The starting design was a 113-residue nanobody (VHH) set against a bacterial replication initiation protein, where it lay across a helix and the neighbouring strands. Every structure and binding outcome here was predicted by computer, not measured.

Target sequence: SADSAPYVLDLKEKFYSFRLGELSRINGKYALIMLKLWESYRRGKEKHTTITGDLEEWESWFLGKDKRLPAGQFFQKVITRAIEELSDKMSVSFFVTTLKRGRKVVGYEITINDASKE

Starting nanobody: QVQLQESGGGLVQAGGSLRLSCAASGNISSFIAMGWYRQAPGKEREFVAAITRKGRLNYADSVKGRFTISRDNAKNTVYLQMNSLKPEDTAVYYCASSTPTYWGQGTQVTVSS

Modelled complex:
Amino acid sequence: SADSAPYVLDLKEKFYSFRLGELSRINGKYALIMLKLWESYRRGKEKHTTITGDLEEWESWFLGKDKRLPAGQFFQKVITRAIEELSDKMSVSFFVTTLKRGRKVVGYEITINDASKE
Amino acid sequence: QVQLQESGGGLVQAGGSLRLSCAASGNISSFIAMGWYRQAPGKEREFVAAITRKGRLNYADSVKGRFTISRDNAKNTVYLQMNSLKPEDTAVYYCASSTPTYWGQGTQVTVSS
């Protein structure tokens, strides 16, 4: 199985060597998935990365093929947990726009602002 | 739903200072962060500063050393102290909550040379 220890070390080595102290404290599964998404969408050394997706895409990225949660539960148990851990332990800020059709949540736009010195 | 209302914008000469306020209708400590964005005519909205619930401060490179974000949880208010203002700081400044994001209506800051 892909346990978290090898995955965390691989991500830290590839993603931000200059931020190793901050990254060494990240241990939540959802925080690690958010970091992987950020790396995959980040262009070069840009300080601001925006990731937009519908609810199915967001849930697939975090929960895999077969697991789904209602939008509110996904937001609170997955997105908020990931963002809180990263915001507490790294020099980053997250802003989340909820995409709606009427009153129904259909997706999210998450902007990641890298405030680290580089 | 939380409502955000900015105030404190205006016209100021280069080198001057302004203090923006953002009053929230709800408890700002329920959000992971509060922050400021700005948008100049013809440009995309850009990040300026954020303060997290635990007090971590984040600034865009263009404003570091000149702008200071702070908050008063008892007043549900976030502030942006802007010093050494430059004409390129001219923009509409928006207050924003984080996770989920709500936007204020914006306040105009104009820096004349």

Residues were numbered sequentially along each chain, not by an antibody scheme. On the target's helix, binder I32 rested against I83 and E84, while binder R53 and K54 formed salt bridges with E84 and D88. Binder Y37, A50, A96 and S98 gathered around target F95, and CDR3 continued past target V96 and F75.

The starting design served as the first baseline, the best design so far. The first mutant combined R53P in CDR2 with P100G in CDR3, replacing the arginine paired with target E84 and the proline lying on target F75. In this variant, the binder's predicted hold on the target was far weaker. No reliable pose emerged. A lost salt bridge, a distorted CDR2 or a floppier CDR3 could each have contributed.

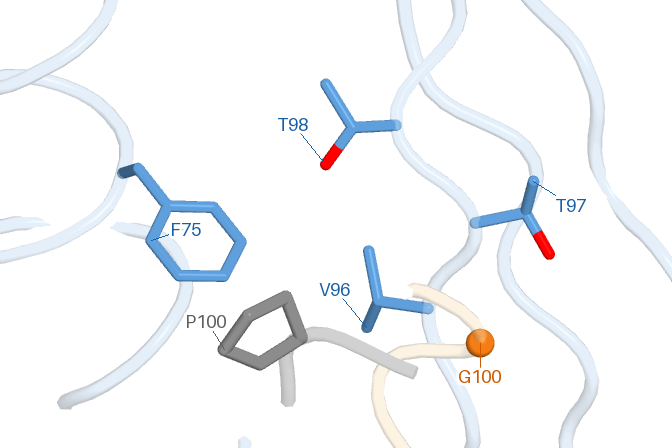
P100G laid onto the earlier design's pose, with the old side chain in gray, the new residue in orange and target F75, V96, T97 and T98 in blue. The close-ups each come from a single predicted structure, whose polar contacts are dashed; the discussion ignores those that don't recur across predictions.

A33T changed a CDR1 alanine that had no consistent contact with the target. When it was introduced, the modelled complex was weaker. The threonine reached target F95, but its branched, polar side chain may have fitted poorly beside that ring.

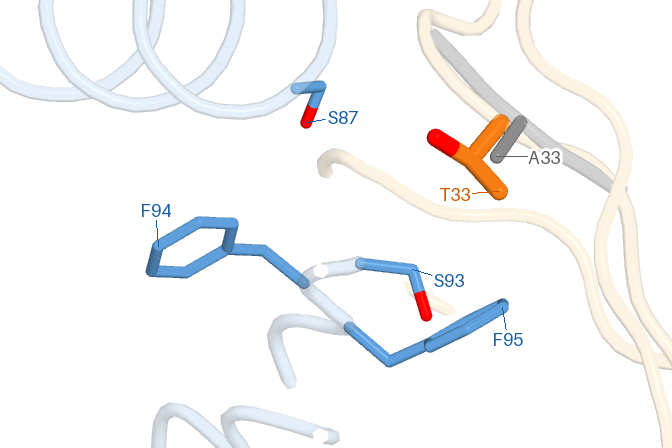
A33T with target S87, S93, F94 and F95.

R56Y and N58L came together in CDR2. R56 had leaned on target M90, hydrogen-bonded to its backbone and to S91, and sat near the like charge of target R25. N58 had hydrogen-bonded to target S93 and touched A115. Introducing the pair raised predicted binding, and this mutant became the baseline. Y56 lay along target K89, M90 and S91, and L58 covered target V92, S93, N113 and A115. Elsewhere, binder R53 gained a salt bridge to target D88, and binder T101 lost its main-chain pairing with target V96. Broader nonpolar packing at position 58 or relief of charge repulsion may have helped, though neither substitution was tested alone.

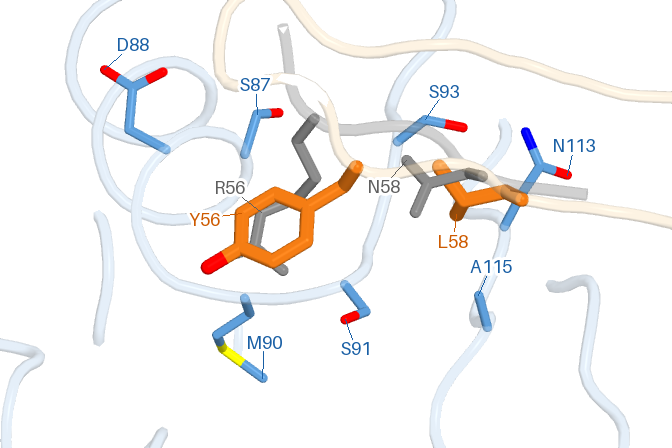
R56Y and N58L with target M90, S91, S93, N113 and A115.

The next mutant paired M34I, at a CDR1 residue that grazed target F95, with L58E, at the leucine covering target V92, S93, N113 and A115. The computed effect was a steep drop in affinity. The binder could not be placed with confidence. A charge in the patch that leucine had filled was a plausible cause, although M34I might also have disturbed the nanobody's core.

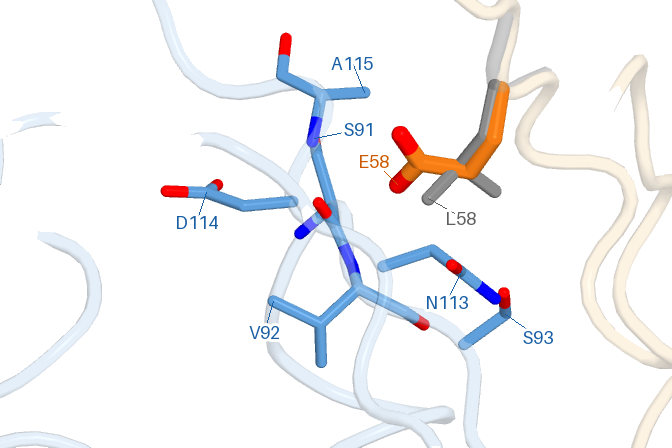
L58E laid onto the earlier design's pose, with target V92, S93, N113, D114 and A115.

Y56R, L58I and S97T followed. Y56 had contacted target K89, M90 and S91, L58 had covered the patch around target V92, and S97 in CDR3 had only brushed target F95. With the binder carrying all three, its expected affinity rose, and the mutant became the baseline. The restored R56 rested on target M90 and hydrogen-bonded to the backbone of D88 and M90. I58 touched target V92 and A115, while binder T97 still only brushed F95. Binder S98 and T101 now paired with target V96, main chain to main chain, and binder T99 traded target F75 for I83. The R53 bridge to target D88 and the S98 bond to target F94 disappeared. Better alignment of CDR3 with the target strand may have explained the gain, but no single substitution could be credited.

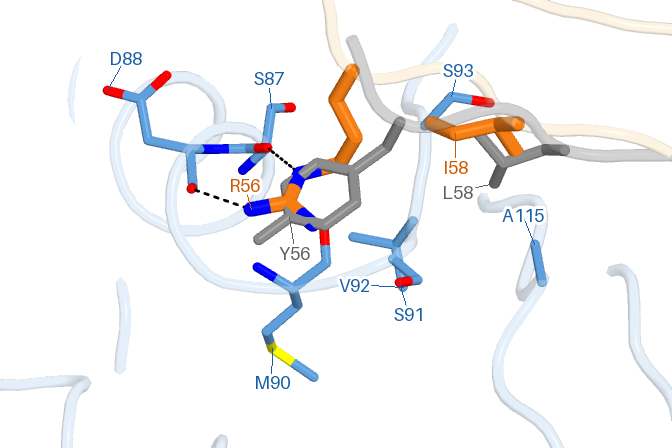
L58I and Y56R with target D88, M90, V92, S93 and A115.

T101L replaced a CDR3 threonine that had hydrogen-bonded to the backbone of target V96 through both its main chain and its side chain. In the T101L variant, the predicted hold was stronger, and the substitution joined the baseline. Leucine kept the main-chain bond, so the hydroxyl appeared dispensable. No new contact accounted for the improvement.

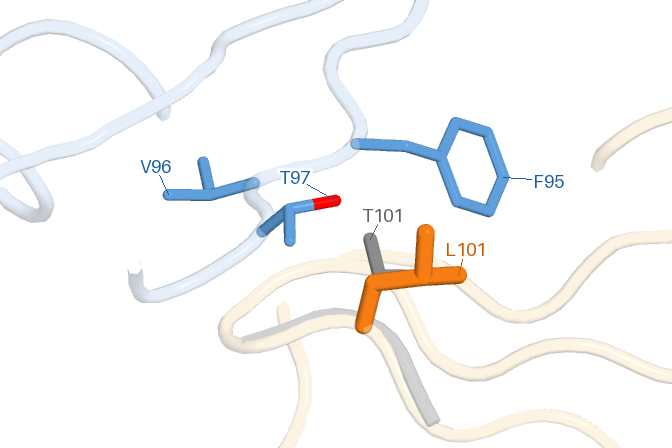
T101L with target F95, V96 and T97.

I32F and Y59L altered the CDR1 isoleucine resting on target T80, I83 and E84 and a CDR2 tyrosine that skimmed target A115. When both were introduced, the modelled complex was about as tight as before, and the baseline was kept. F32 touched the same helix residues, while L59 made no lasting contact. Target D88 switched its salt bridge from binder K54 to R53, among other gains and losses that may have offset one another. The helix seemed able to accept a phenyl ring here.

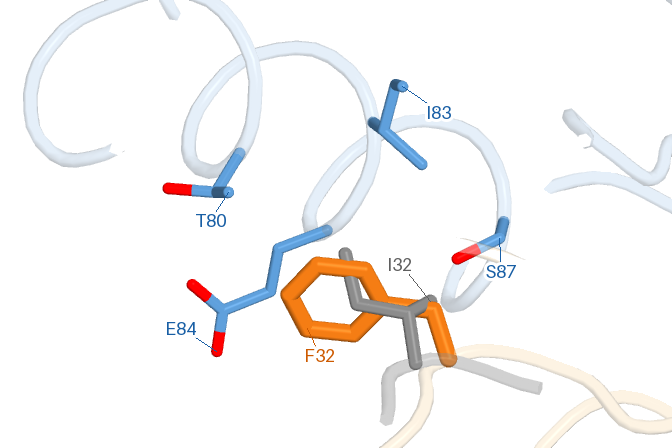
I32F with target T80, I83, E84 and S87.

R53W and S98N replaced the salt-bridge partner of target E84 and the serine that sat against target F95 while pairing with the V96 backbone. Introducing them sharply lowered predicted binding. No dependable pose was found. Tryptophan could not supply the positive charge, and asparagine may have crowded the strand pairing, but their effects were not separable.

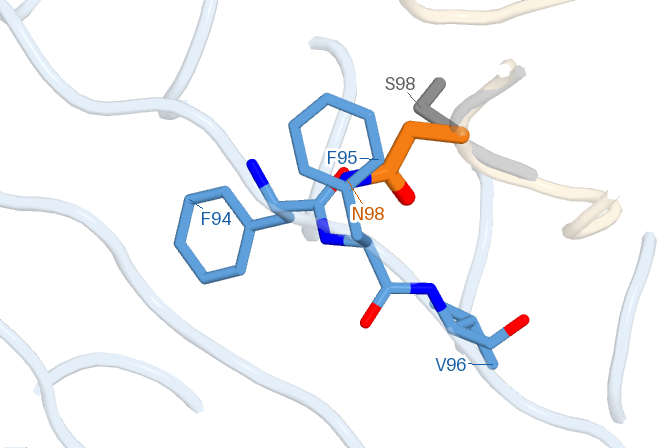
S98N laid onto the earlier design's pose, with target F94, F95 and V96.

I32Y alone changed the isoleucine lying on target T80, I83 and E84. The result was a large fall in computed affinity. The binder's placement became uncertain. Since phenylalanine had been tolerated alongside Y59L, ring size seemed a less likely cause than the added hydroxyl, which may have lacked room or a hydrogen-bond partner.

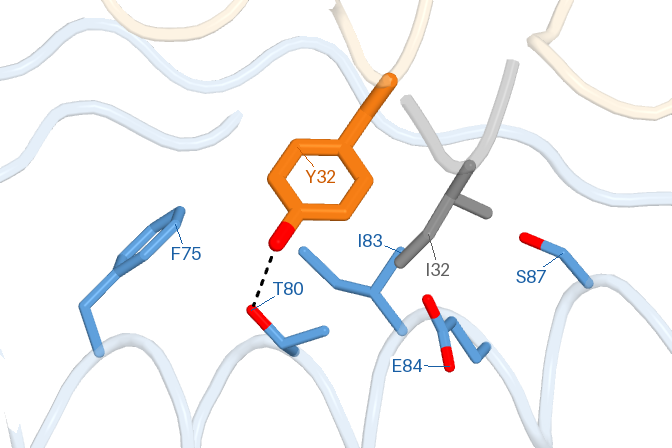
I32Y with target F75, T80, I83, E84 and S87.

I32P, S98N and L101I were made together. I32 had contacted the target helix, S98 had touched target F95, and both S98 and L101 had paired with the backbone of target V96. With these in the binder, its expected affinity fell steeply. There was no trustworthy pose to inspect. Proline may have bent CDR1, and either CDR3 substitution could have upset the pairing. S98N had now appeared in two heavy losses, though never alone.

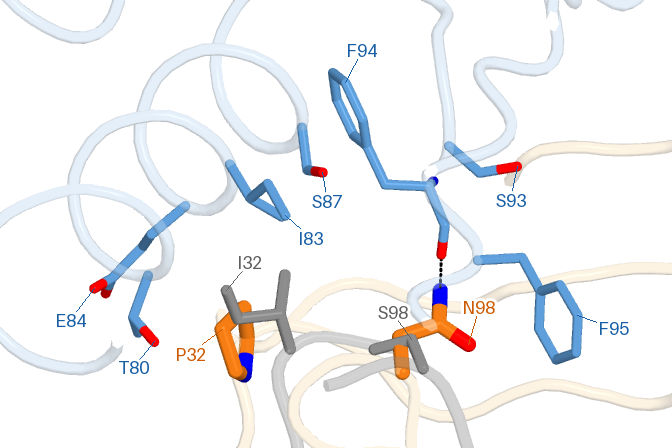
S98N and I32P with target T80, I83, E84, F94 and F95.

I58T, T99K and P100K changed three packing residues. I58 had met target V92, S93 and A115, T99 had met target I83, and P100 had met target F75. In this variant, the predicted hold was much weaker. The complex had no well-defined arrangement. Lysines facing nonpolar target residues were a likely burden, and threonine would have offered less hydrophobic surface at position 58.

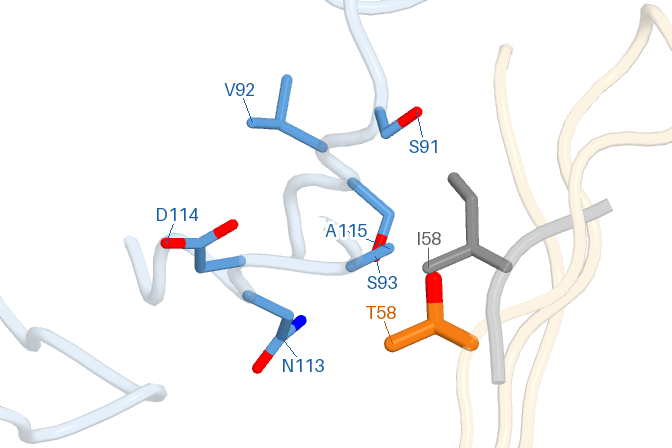
I58T with target V92, S93, N113 and A115.

S29D and A33S altered CDR1 residues that had no persistent contact with the target. When they were introduced, the modelled complex was far weaker. Neither new residue made steady contact either, but binder F47, A50 and I58 lost their packing on target H48, F95 and V92, respectively. Other contacts formed, including a hydrogen bond from binder Y37 to target S93. This suggested an indirect shift in how the binder sat, with no clear trigger.

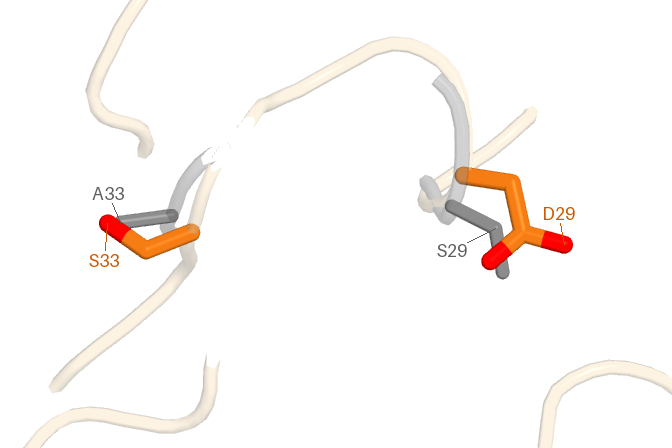
S29D and A33S, with no target residue near enough to be drawn.

S98Y, P100F and L101M all fell in CDR3, where S98 had touched target F95, P100 had touched target F75, and S98 and L101 had paired with target V96. Introducing them greatly reduced predicted binding. No convincing pose resulted. The new aromatic side chains may have been too bulky for a loop running so close to the target strand.

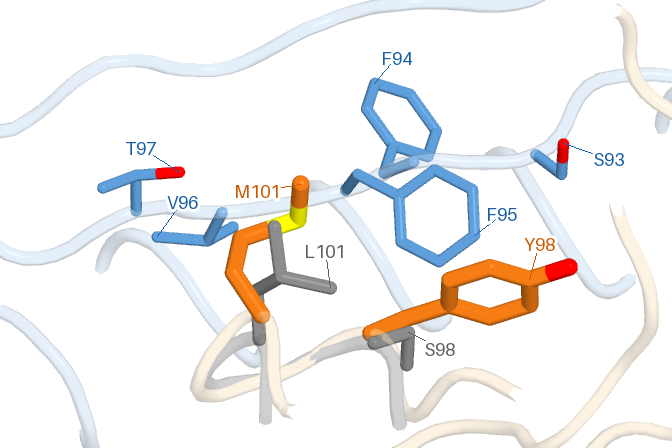
L101M and S98Y with target F94, F95, V96 and T97.

I32L, T52S and R53K faced the target helix. I32 had rested on target T80, I83 and E84, T52 had grazed target S87, and R53 had bridged to target E84. Their combined effect was a much lower computed affinity. L32 kept target I83 and E84 but lost T80, and neither S52 nor K53 held a steady contact. Lysine preserved the charge without the salt bridge, suggesting that arginine's reach mattered, though the altered packing may have shared the blame.

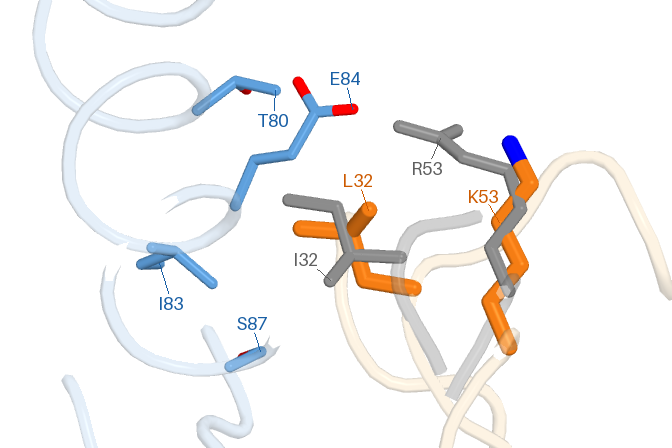
I32L and R53K with target T80, I83, E84 and S87.

A96F replaced a CDR3 alanine that lay against target F95. With phenylalanine there, the binder's expected affinity dropped a long way. F96 still touched target F95, but binder A50 no longer did, and binder F47 and I58 came off target H48 and V92. New contacts, such as binder T52 on target S87, did not compensate. The ring probably took up space that target F95 needed and pushed the partners out of position.

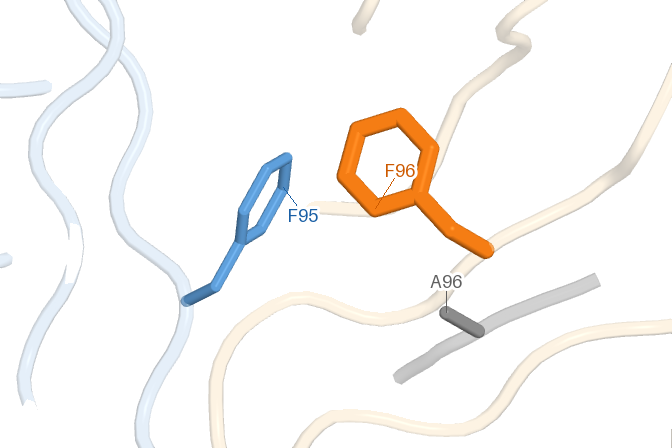
A96F with target F95.

R56K changed the arginine that rested on target M90 and hydrogen-bonded to the backbone of target S87, D88 and M90. In the R56K variant, the predicted hold was weaker. Lysine touched target M90 and S91 but made none of those bonds. It likely offered neither arginine's spread of hydrogen-bond donors for the carbonyls at the helix end nor the broad packing face that tyrosine had brought earlier.

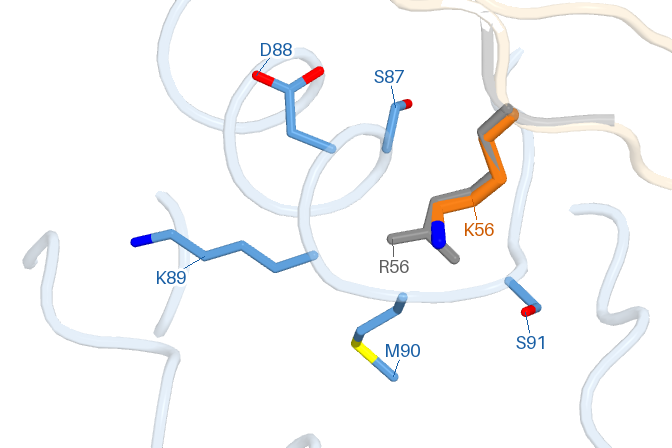
R56K with target S87, D88, K89, M90 and S91.

The best design overall was the baseline established by T101L. It differed from the start by N58I, S97T and T101L, with position 56 back at arginine. Its predicted binding was far better than that of the starting design, and its interface was modelled with confidence.

Final nanobody: QVQLQESGGGLVQAGGSLRLSCAASGNISSFIAMGWYRQAPGKEREFVAAITRKGRLIYADSVKGRFTISRDNAKNTVYLQMNSLKPEDTAVYYCATSTPLYWGQGTQVTVSS

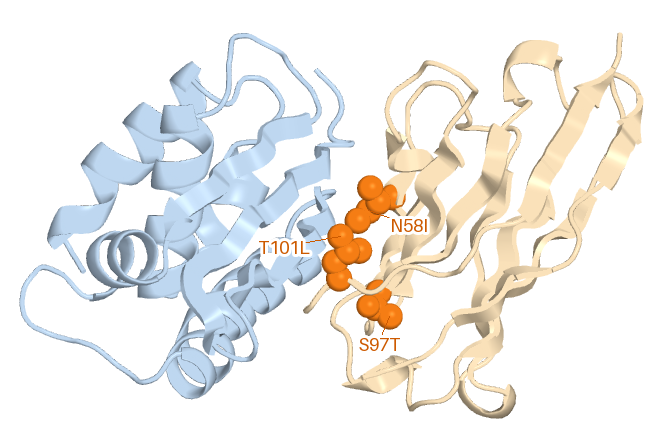
The whole final complex, with the target in pale blue, the binder in pale orange and the side chains changed by N58I, S97T and T101L as orange spheres.

Taken together, the predictions favored a binder that enclosed target F95 while leaving room for it, with aromatic Y37 and F47 and small A50, A96 and S98 around the ring and alanine nearby at position 33. They favored main-chain pairing of binder residues 98 and 101 with target V96, and leucine over threonine at 101. An aliphatic residue at binder position 58, facing target V92 and A115, accompanied gains, though always alongside other substitutions.

Along the target helix, the favored binder had a nonpolar side chain at position 32, either isoleucine or apparently phenylalanine, with T99 and P100 against target I83 and F75. It presented R53 and K54 to the acidic target residues E84 and D88, and arginine rather than lysine at position 56 to the backbone at the helix end.

Single substitutions argued against threonine at binder position 33, tyrosine at 32 and a bulky ring at 96. Less directly, the combined mutants argued against replacing R53, enlarging S98, or putting charged residues at binder positions 58, 99 and 100.